The target is a ribosome hibernation-promoting factor of the HPF/YfiA family, from Pseudomonas.

Target sequence: MQIEVTGRKIELTDSIREKASIAFNKLNDHYSGMKASLIFEKEKFRFRALTEYTCDKGGVYIAEAYHEDLYHAIDLACDKLRNQLSSKRTTH

Starting minibinder: SREALEKALEREIFSKLMAFLKKLQNKHSDVLNNYPESSPEYKRAFAIMDRQYDEYEAKLRAEAAAILAQ

Predicted structure:
């Protein structure tokens, strides 16, 4: 799975990139994906994680989360992606 | 439906933001590649990119909000 992480208003460390990779690979274990992208931003009092997840089945899912802790912001965004991915789509 | 429209707008915004960010990085690539991150030149390039990105995102989100408004 291709993983792309871009930082805004923050210098991305290897630790931040690794956290994102771990979080996206956990999603990939259950929801096979082609690409995961993260735009990560430091705000004055919190961090913003804006992410897009592209499934092998062709679905594209976007989530946004904020948290005072950097790693929690990434986890929350991925939790929101998981909630969307786990939802069964009933269509008629 | 409103939910489908909201999701479509979110995907369009993300796509445009990602493309714009890459364009900004390419525009400033000489500075980003040839100056240390601690340098005033590098920091100035980042500040310009950050401001332009913020302005563009605000524009895109305002446009989406106008589409969603009655």

All structures here, and all verdicts on whether binding rises, falls or holds, are computed rather than measured.

Q: Binder Glu37 sits in a loop, near the like charge of target Glu11. What is the predicted impact of Glu37→Ile on binding?

A: Negative, most likely, and the variant has no dependable pose. Removing a repulsion sounds helpful, but this loop may prefer a polar side chain. The starting design remains the running best.

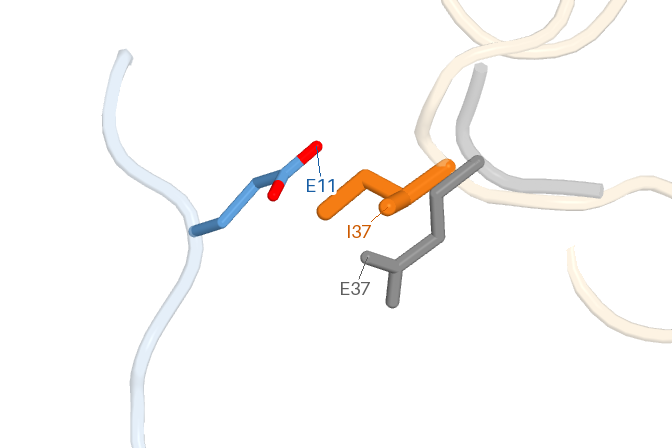
Glu37→Ile beside target Glu11, overlaid on the earlier pose, with the old side chain gray, the new one orange and target residues blue. The close-ups each come from a single predicted structure, whose polar contacts are dashed; the discussion ignores those that don't recur across predictions.

Q: Tyr53, in the binder's second helix, rests against target Arg8. Rank Tyr53→Ala against the running best: which is predicted to bind more strongly?

A: The variant appears stronger and becomes the running best. Ala53 only grazes Arg8, but the first helix gains contacts: Leu17 and Leu21 with target Ile39, and Met18 with target Thr6. Removing the bulky ring probably lets that helix settle onto the target's strands.

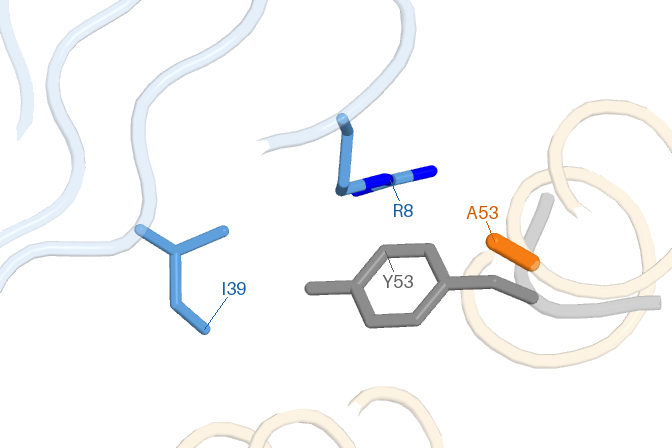
Tyr53→Ala with target Arg8 and Ile39.

Q: In the binder's first helix, Arg11 lies on target Val60 and Ile62, and Leu17 on Ile39. In the second, Glu57 forms salt bridges with target Arg8 and Arg48, near Glu41. If we make Arg11→Pro, Leu17→Gly and Glu57→Ser, do we lose affinity?

A: Yes, predicted affinity falls sharply, and no clear binding mode emerges. Proline and glycine tend to destabilize helices, and serine cannot form salt bridges, so any of the three could be responsible.

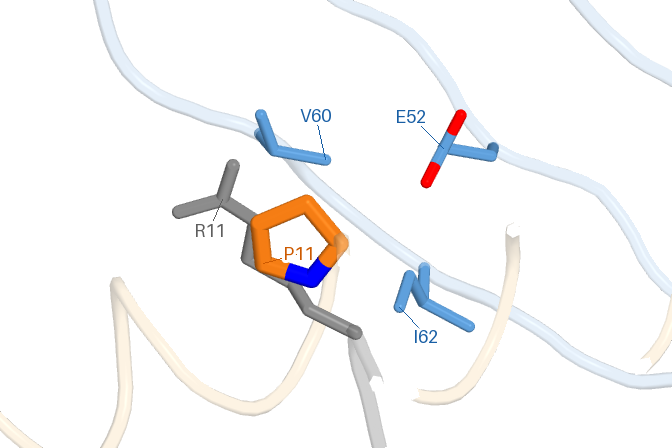
Arg11→Pro with target Glu52, Val60 and Ile62.

Q: Leu21, in the binder's first helix, nestles against target Thr6, Arg8 and Ile39. How would you describe the expected impact of Leu21→Lys?

A: Strongly negative; the binder can no longer be placed reliably. Lysine probably brings an unwelcome charge into a nonpolar contact, next to the positive target Arg8.

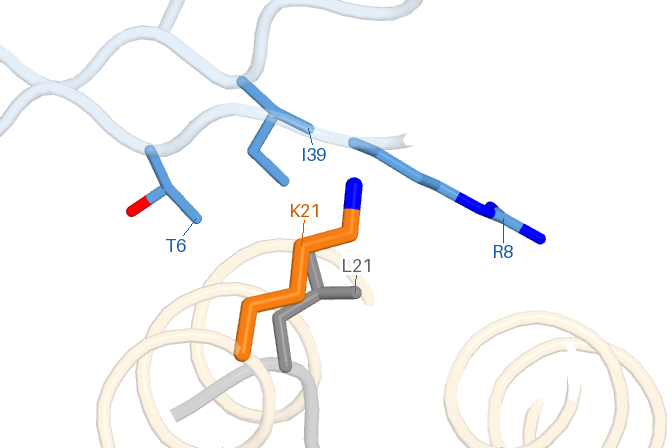
Leu21→Lys with target Thr6, Arg8 and Ile39.

Q: Binder Arg11 covers target Val60 and Ile62, binder Glu57 pairs with target Arg8 and Arg48, and binder Arg61, in the second helix, lies near that same Arg48. How does Arg11→Phe with Glu57→Arg and Arg61→Tyr rank against the running best?

A: The running best is predicted to bind far more strongly, and the variant's pose is uncertain. Reversing a charge that faces two target arginines is a plausible cause, though this round isolates none of the mutations.

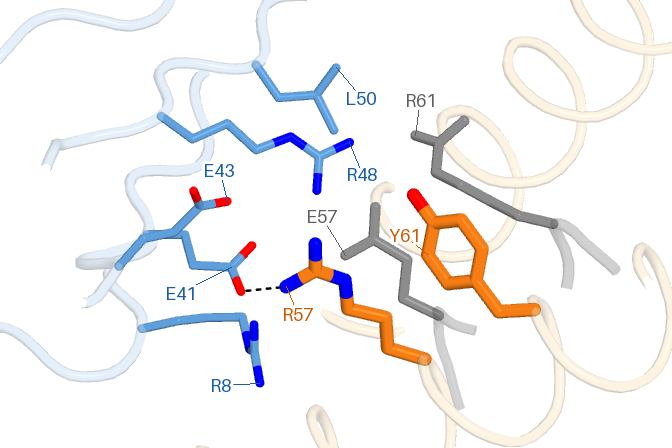
Glu57→Arg and Arg61→Tyr with target Arg8, Glu41, Arg48 and Leu50.

Q: Phe14, in the binder's first helix, spreads across target Ser37, Ile39, Leu50, Thr51 and Glu52. Does Phe14→Glu cost affinity?

A: Yes, the predicted loss is large, with no convincing pose. The ring covers a partly hydrophobic stretch of strands, where a carboxylate would probably lose water, pack poorly and repel target Glu52.

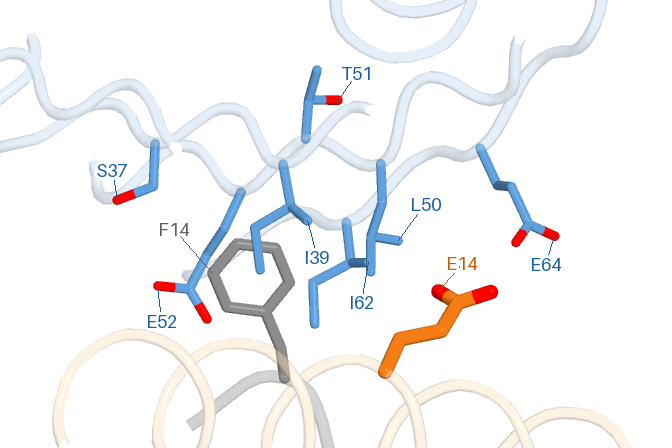
Phe14→Glu with target Ser37, Ile39, Leu50, Thr51 and Glu52.

Q: Lys22, in the binder's first helix, leans on target Glu4 and forms a salt bridge with it. What is the predicted effect of Lys22→Arg?

A: Strongly negative, and the docking becomes unreliable. Arginine keeps the charge, so the contacts offer no clear explanation. Its broader tip may fit poorly here.

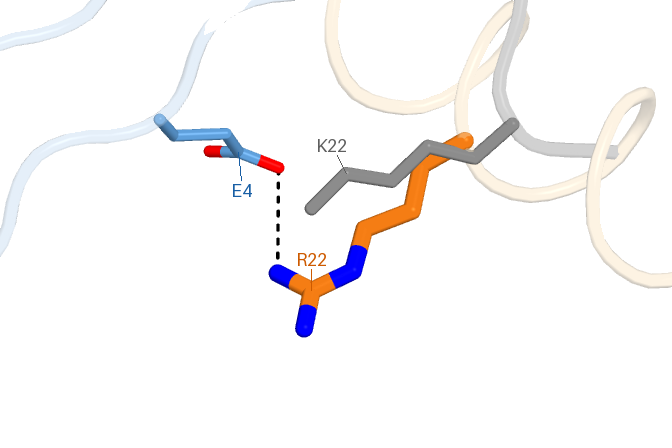
Lys22→Arg with target Glu4.

Q: Binder Phe14 lies on the strands around target Ile39 and Leu50. In the binder's second helix, Phe46 touches target Lys9 and Ile10, and Glu57 pairs with target Arg8 and Arg48. Which binds more strongly, the running best or a variant with Phe14→Tyr, Phe46→Tyr and Glu57→Ile?

A: The running best, by a wide predicted margin. The variant yields no trustworthy complex. Burying a hydroxyl at position 14 or losing the salt bridges at 57 could each hurt, but the three effects cannot be separated.

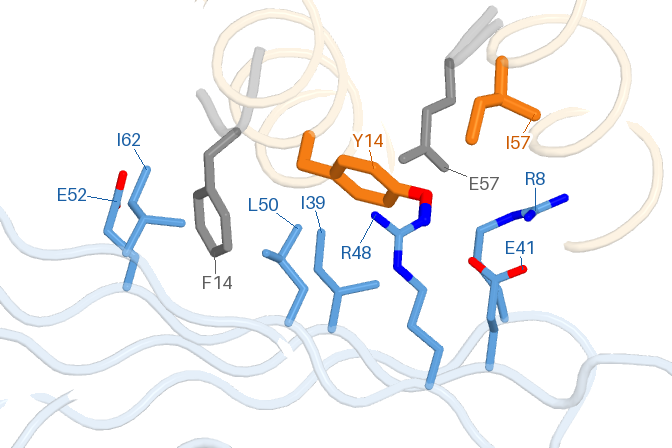
Phe14→Tyr and Glu57→Ile with target Arg8, Ile39, Arg48 and Leu50.

Q: Binder Ala53 just brushes target Arg8. If we make Ala53→Val, do we lose affinity?

A: Yes, modelled affinity drops steeply and the pose is left in doubt. Since alanine also beats tyrosine, this position seems to favor a small side chain. Valine's branching suits a helix poorly, too.

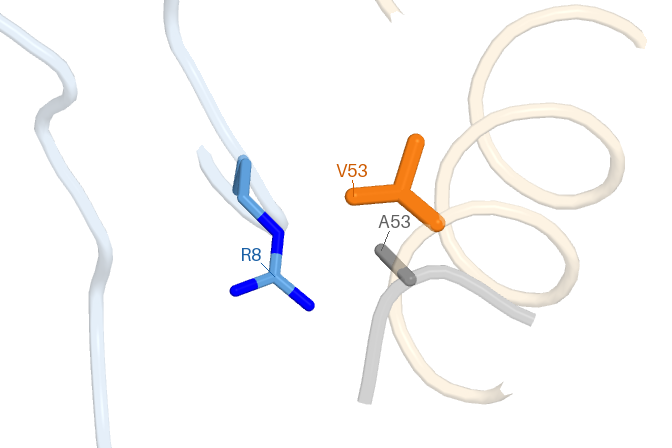
Ala53→Val with target Arg8.

Q: Tyr42, in the binder's second helix, hydrogen-bonds to target Glu11. How would you describe the predicted impact of Tyr42→Arg?

A: Strongly positive, and this becomes the running best. Arg42 forms a salt bridge with Glu11, an acidic loop residue. That charge pairing probably outweighs two lost contacts, binder Arg11 with target Ile62 and binder Phe46 with target Lys9.

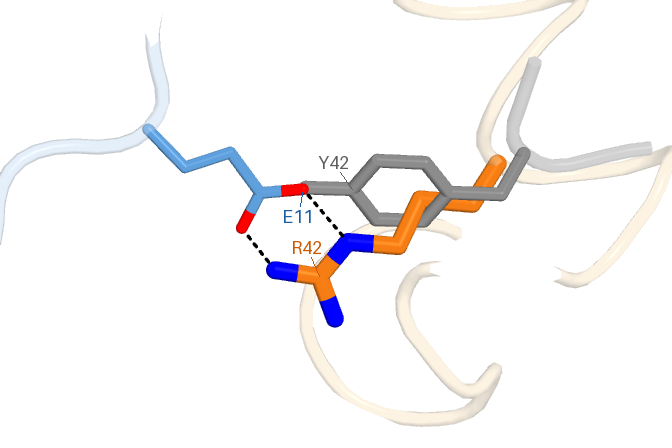
Tyr42→Arg with target Glu11.

Q: Lys23, in the binder's first helix, has no lasting contact with the target. How does Lys23→Met rank against the running best?

A: Their predicted binding looks equivalent, so the mutation is not kept. Methionine makes no lasting contact either, which probably explains the indifference.

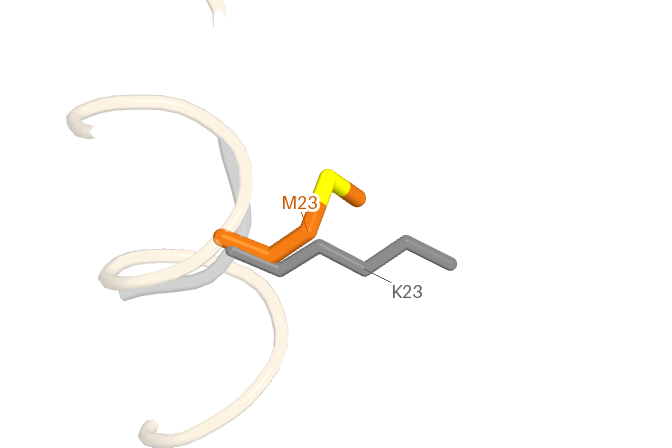
Lys23→Met, with no target residue near enough to draw.

Q: In the binder's first helix, Phe14 spans the strands from target Ser37 to Ile62, Met18 touches target Thr6 and Ile39, and His28 has no regular partner. Do Phe14→Glu, Met18→Asp and His28→Phe together cost affinity?

A: Yes, a great deal in the prediction. The binder adopts a different pose, and none of the new residues holds a contact. Phe14→Glu is damaging on its own and may suffice here, while aspartate would probably suit target Ile39 poorly.

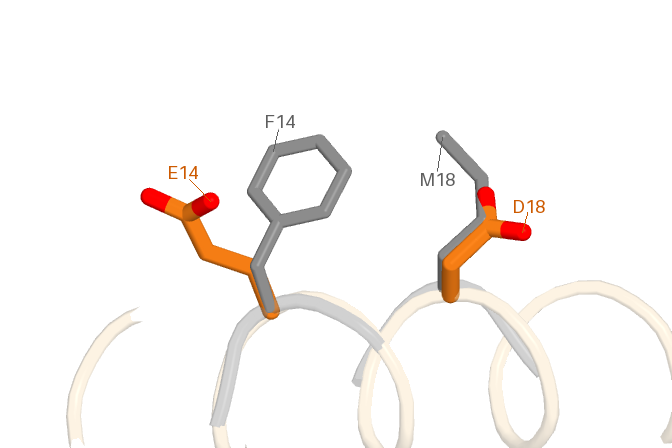
Phe14→Glu and Met18→Asp with the designs superimposed and no target residue near enough to draw.

Q: Binder Arg11 rests on target Val60, while binder Arg42 and Phe46 meet target Glu11 through a salt bridge and packing, respectively. What is the expected impact of Arg11→Glu, Arg42→Tyr and Phe46→Met?

A: Strongly negative, with no reliable placement. Restoring Tyr42 undoes a large gain and probably contributes, although the other two mutations may add to the loss.

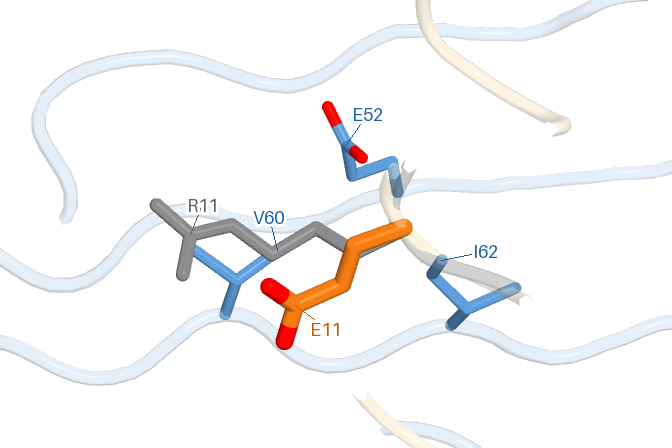
Arg11→Glu with target Glu52, Val60 and Ile62.

Q: Asn33, in the binder's first helix, makes no regular target contact. Binder Glu37 and Phe46 both press on target Glu11, with Glu37 sharing its charge. Rank Asn33→Lys, Glu37→Asn and Phe46→Glu together against the running best: which binds more strongly?

A: The variant is predicted to be stronger, and all three mutations are carried forward. Lys33 has no steady partner, Asn37 only skims target Glu11, and Glu46 puts a new negative charge near it. Neutralizing position 37 while keeping it polar may help, but one repulsion replaces another, so the contacts leave the gain unexplained.

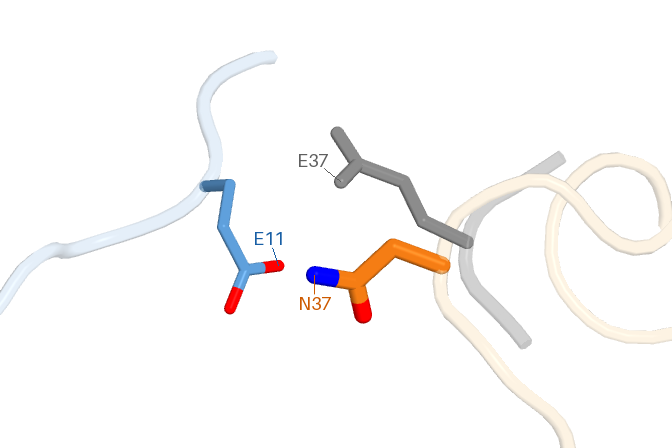
Glu37→Asn with target Glu11.

Q: Binder Phe14 covers its broad patch of strands, binder Leu17 touches target Ile39, and binder Ala53 grazes target Arg8. If we make Phe14→Leu, Leu17→Phe and Ala53→Val, do we lose affinity?

A: Yes, computed affinity falls a long way, and the pose shifts. Leu14 now meets target Leu50, Ile62 and Glu64, Phe17 meets Leu50, and Val53 presses on Arg8. Binder Leu21 loses target Thr6, and binder Glu57 loses its salt bridge to Arg8. Shape seems to matter as well as hydrophobicity, though Val53, already harmful alone, could explain much of the loss.

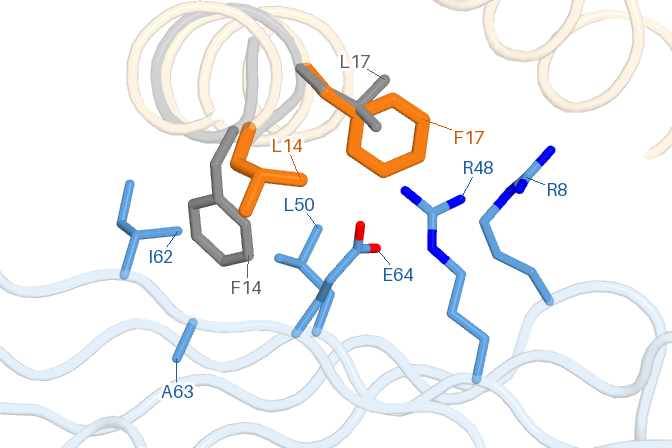
Phe14→Leu and Leu17→Phe with the designs superimposed, near target Arg48, Leu50, Ile62 and Glu64.

Q: Asp50, in the binder's second helix, sits against target Lys9. What is the predicted impact of Asp50→Ser?

A: Negative, most likely, so Asp50 stays. Serine still touches Lys9, so packing does not explain the drop. A negative charge may be useful beside target Arg8 and Lys9.

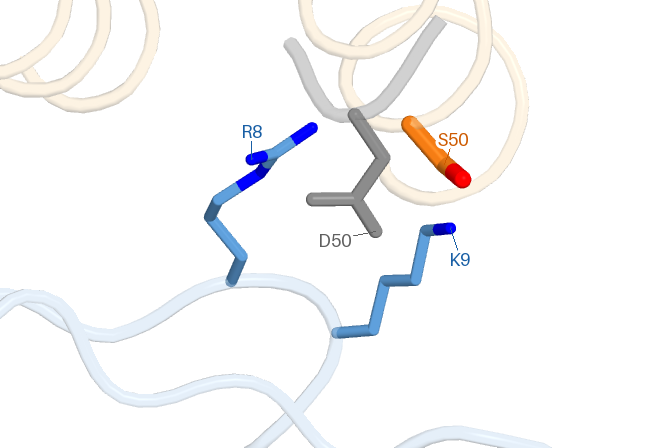
Asp50→Ser with target Arg8 and Lys9.

The best design overall carries Asn33→Lys, Glu37→Asn, Tyr42→Arg, Phe46→Glu and Tyr53→Ala. It is predicted to bind far better than the start, with a confidently modelled interface.

Final sequence: SREALEKALEREIFSKLMAFLKKLQNKHSDVLKNYPNSSPERKRAEAIMDRQADEYEAKLRAEAAAILAQ

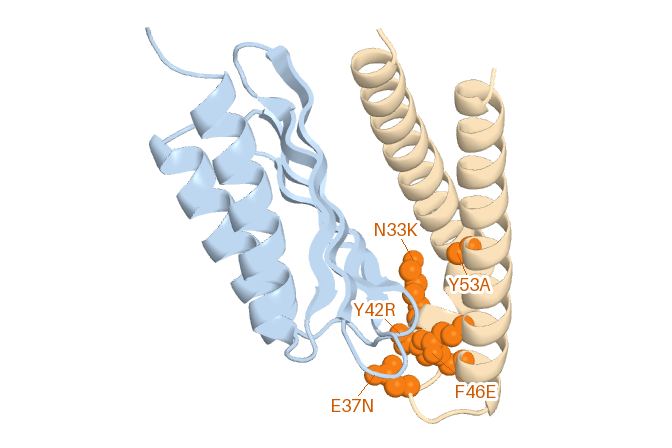
The final complex, with the target pale blue, the binder pale orange and side chains that differ from the start as orange spheres.

Q: What does this target want from a binder?

A: The predictions favor a nonpolar helical face on the target's strands, centered on Ile39 and reaching Thr6, Leu50 and Ile62. Binder Phe14 and Leu21 supply it, flanked by Leu17, Met18 and Arg11, while a small alanine at 53 appears to let it seat closely.

Around that core, they favor complementary charges. Binder Asp50, Asp54 and Glu57 face the basic patch of target Arg8, Lys9 and Arg48, and binder Lys22 pairs with target Glu4. Arginine at binder position 42 brings a large predicted gain near target Glu11, although that salt bridge is not among the final model's contacts.

They disfavor glutamate at binder position 14, lysine at 21, arginine at 22, isoleucine at 37, serine at 50, and tyrosine or valine at 53. Replacements at binder positions 11, 17 and 57 also fare badly, but only combinations test them, so caution there is less firmly grounded.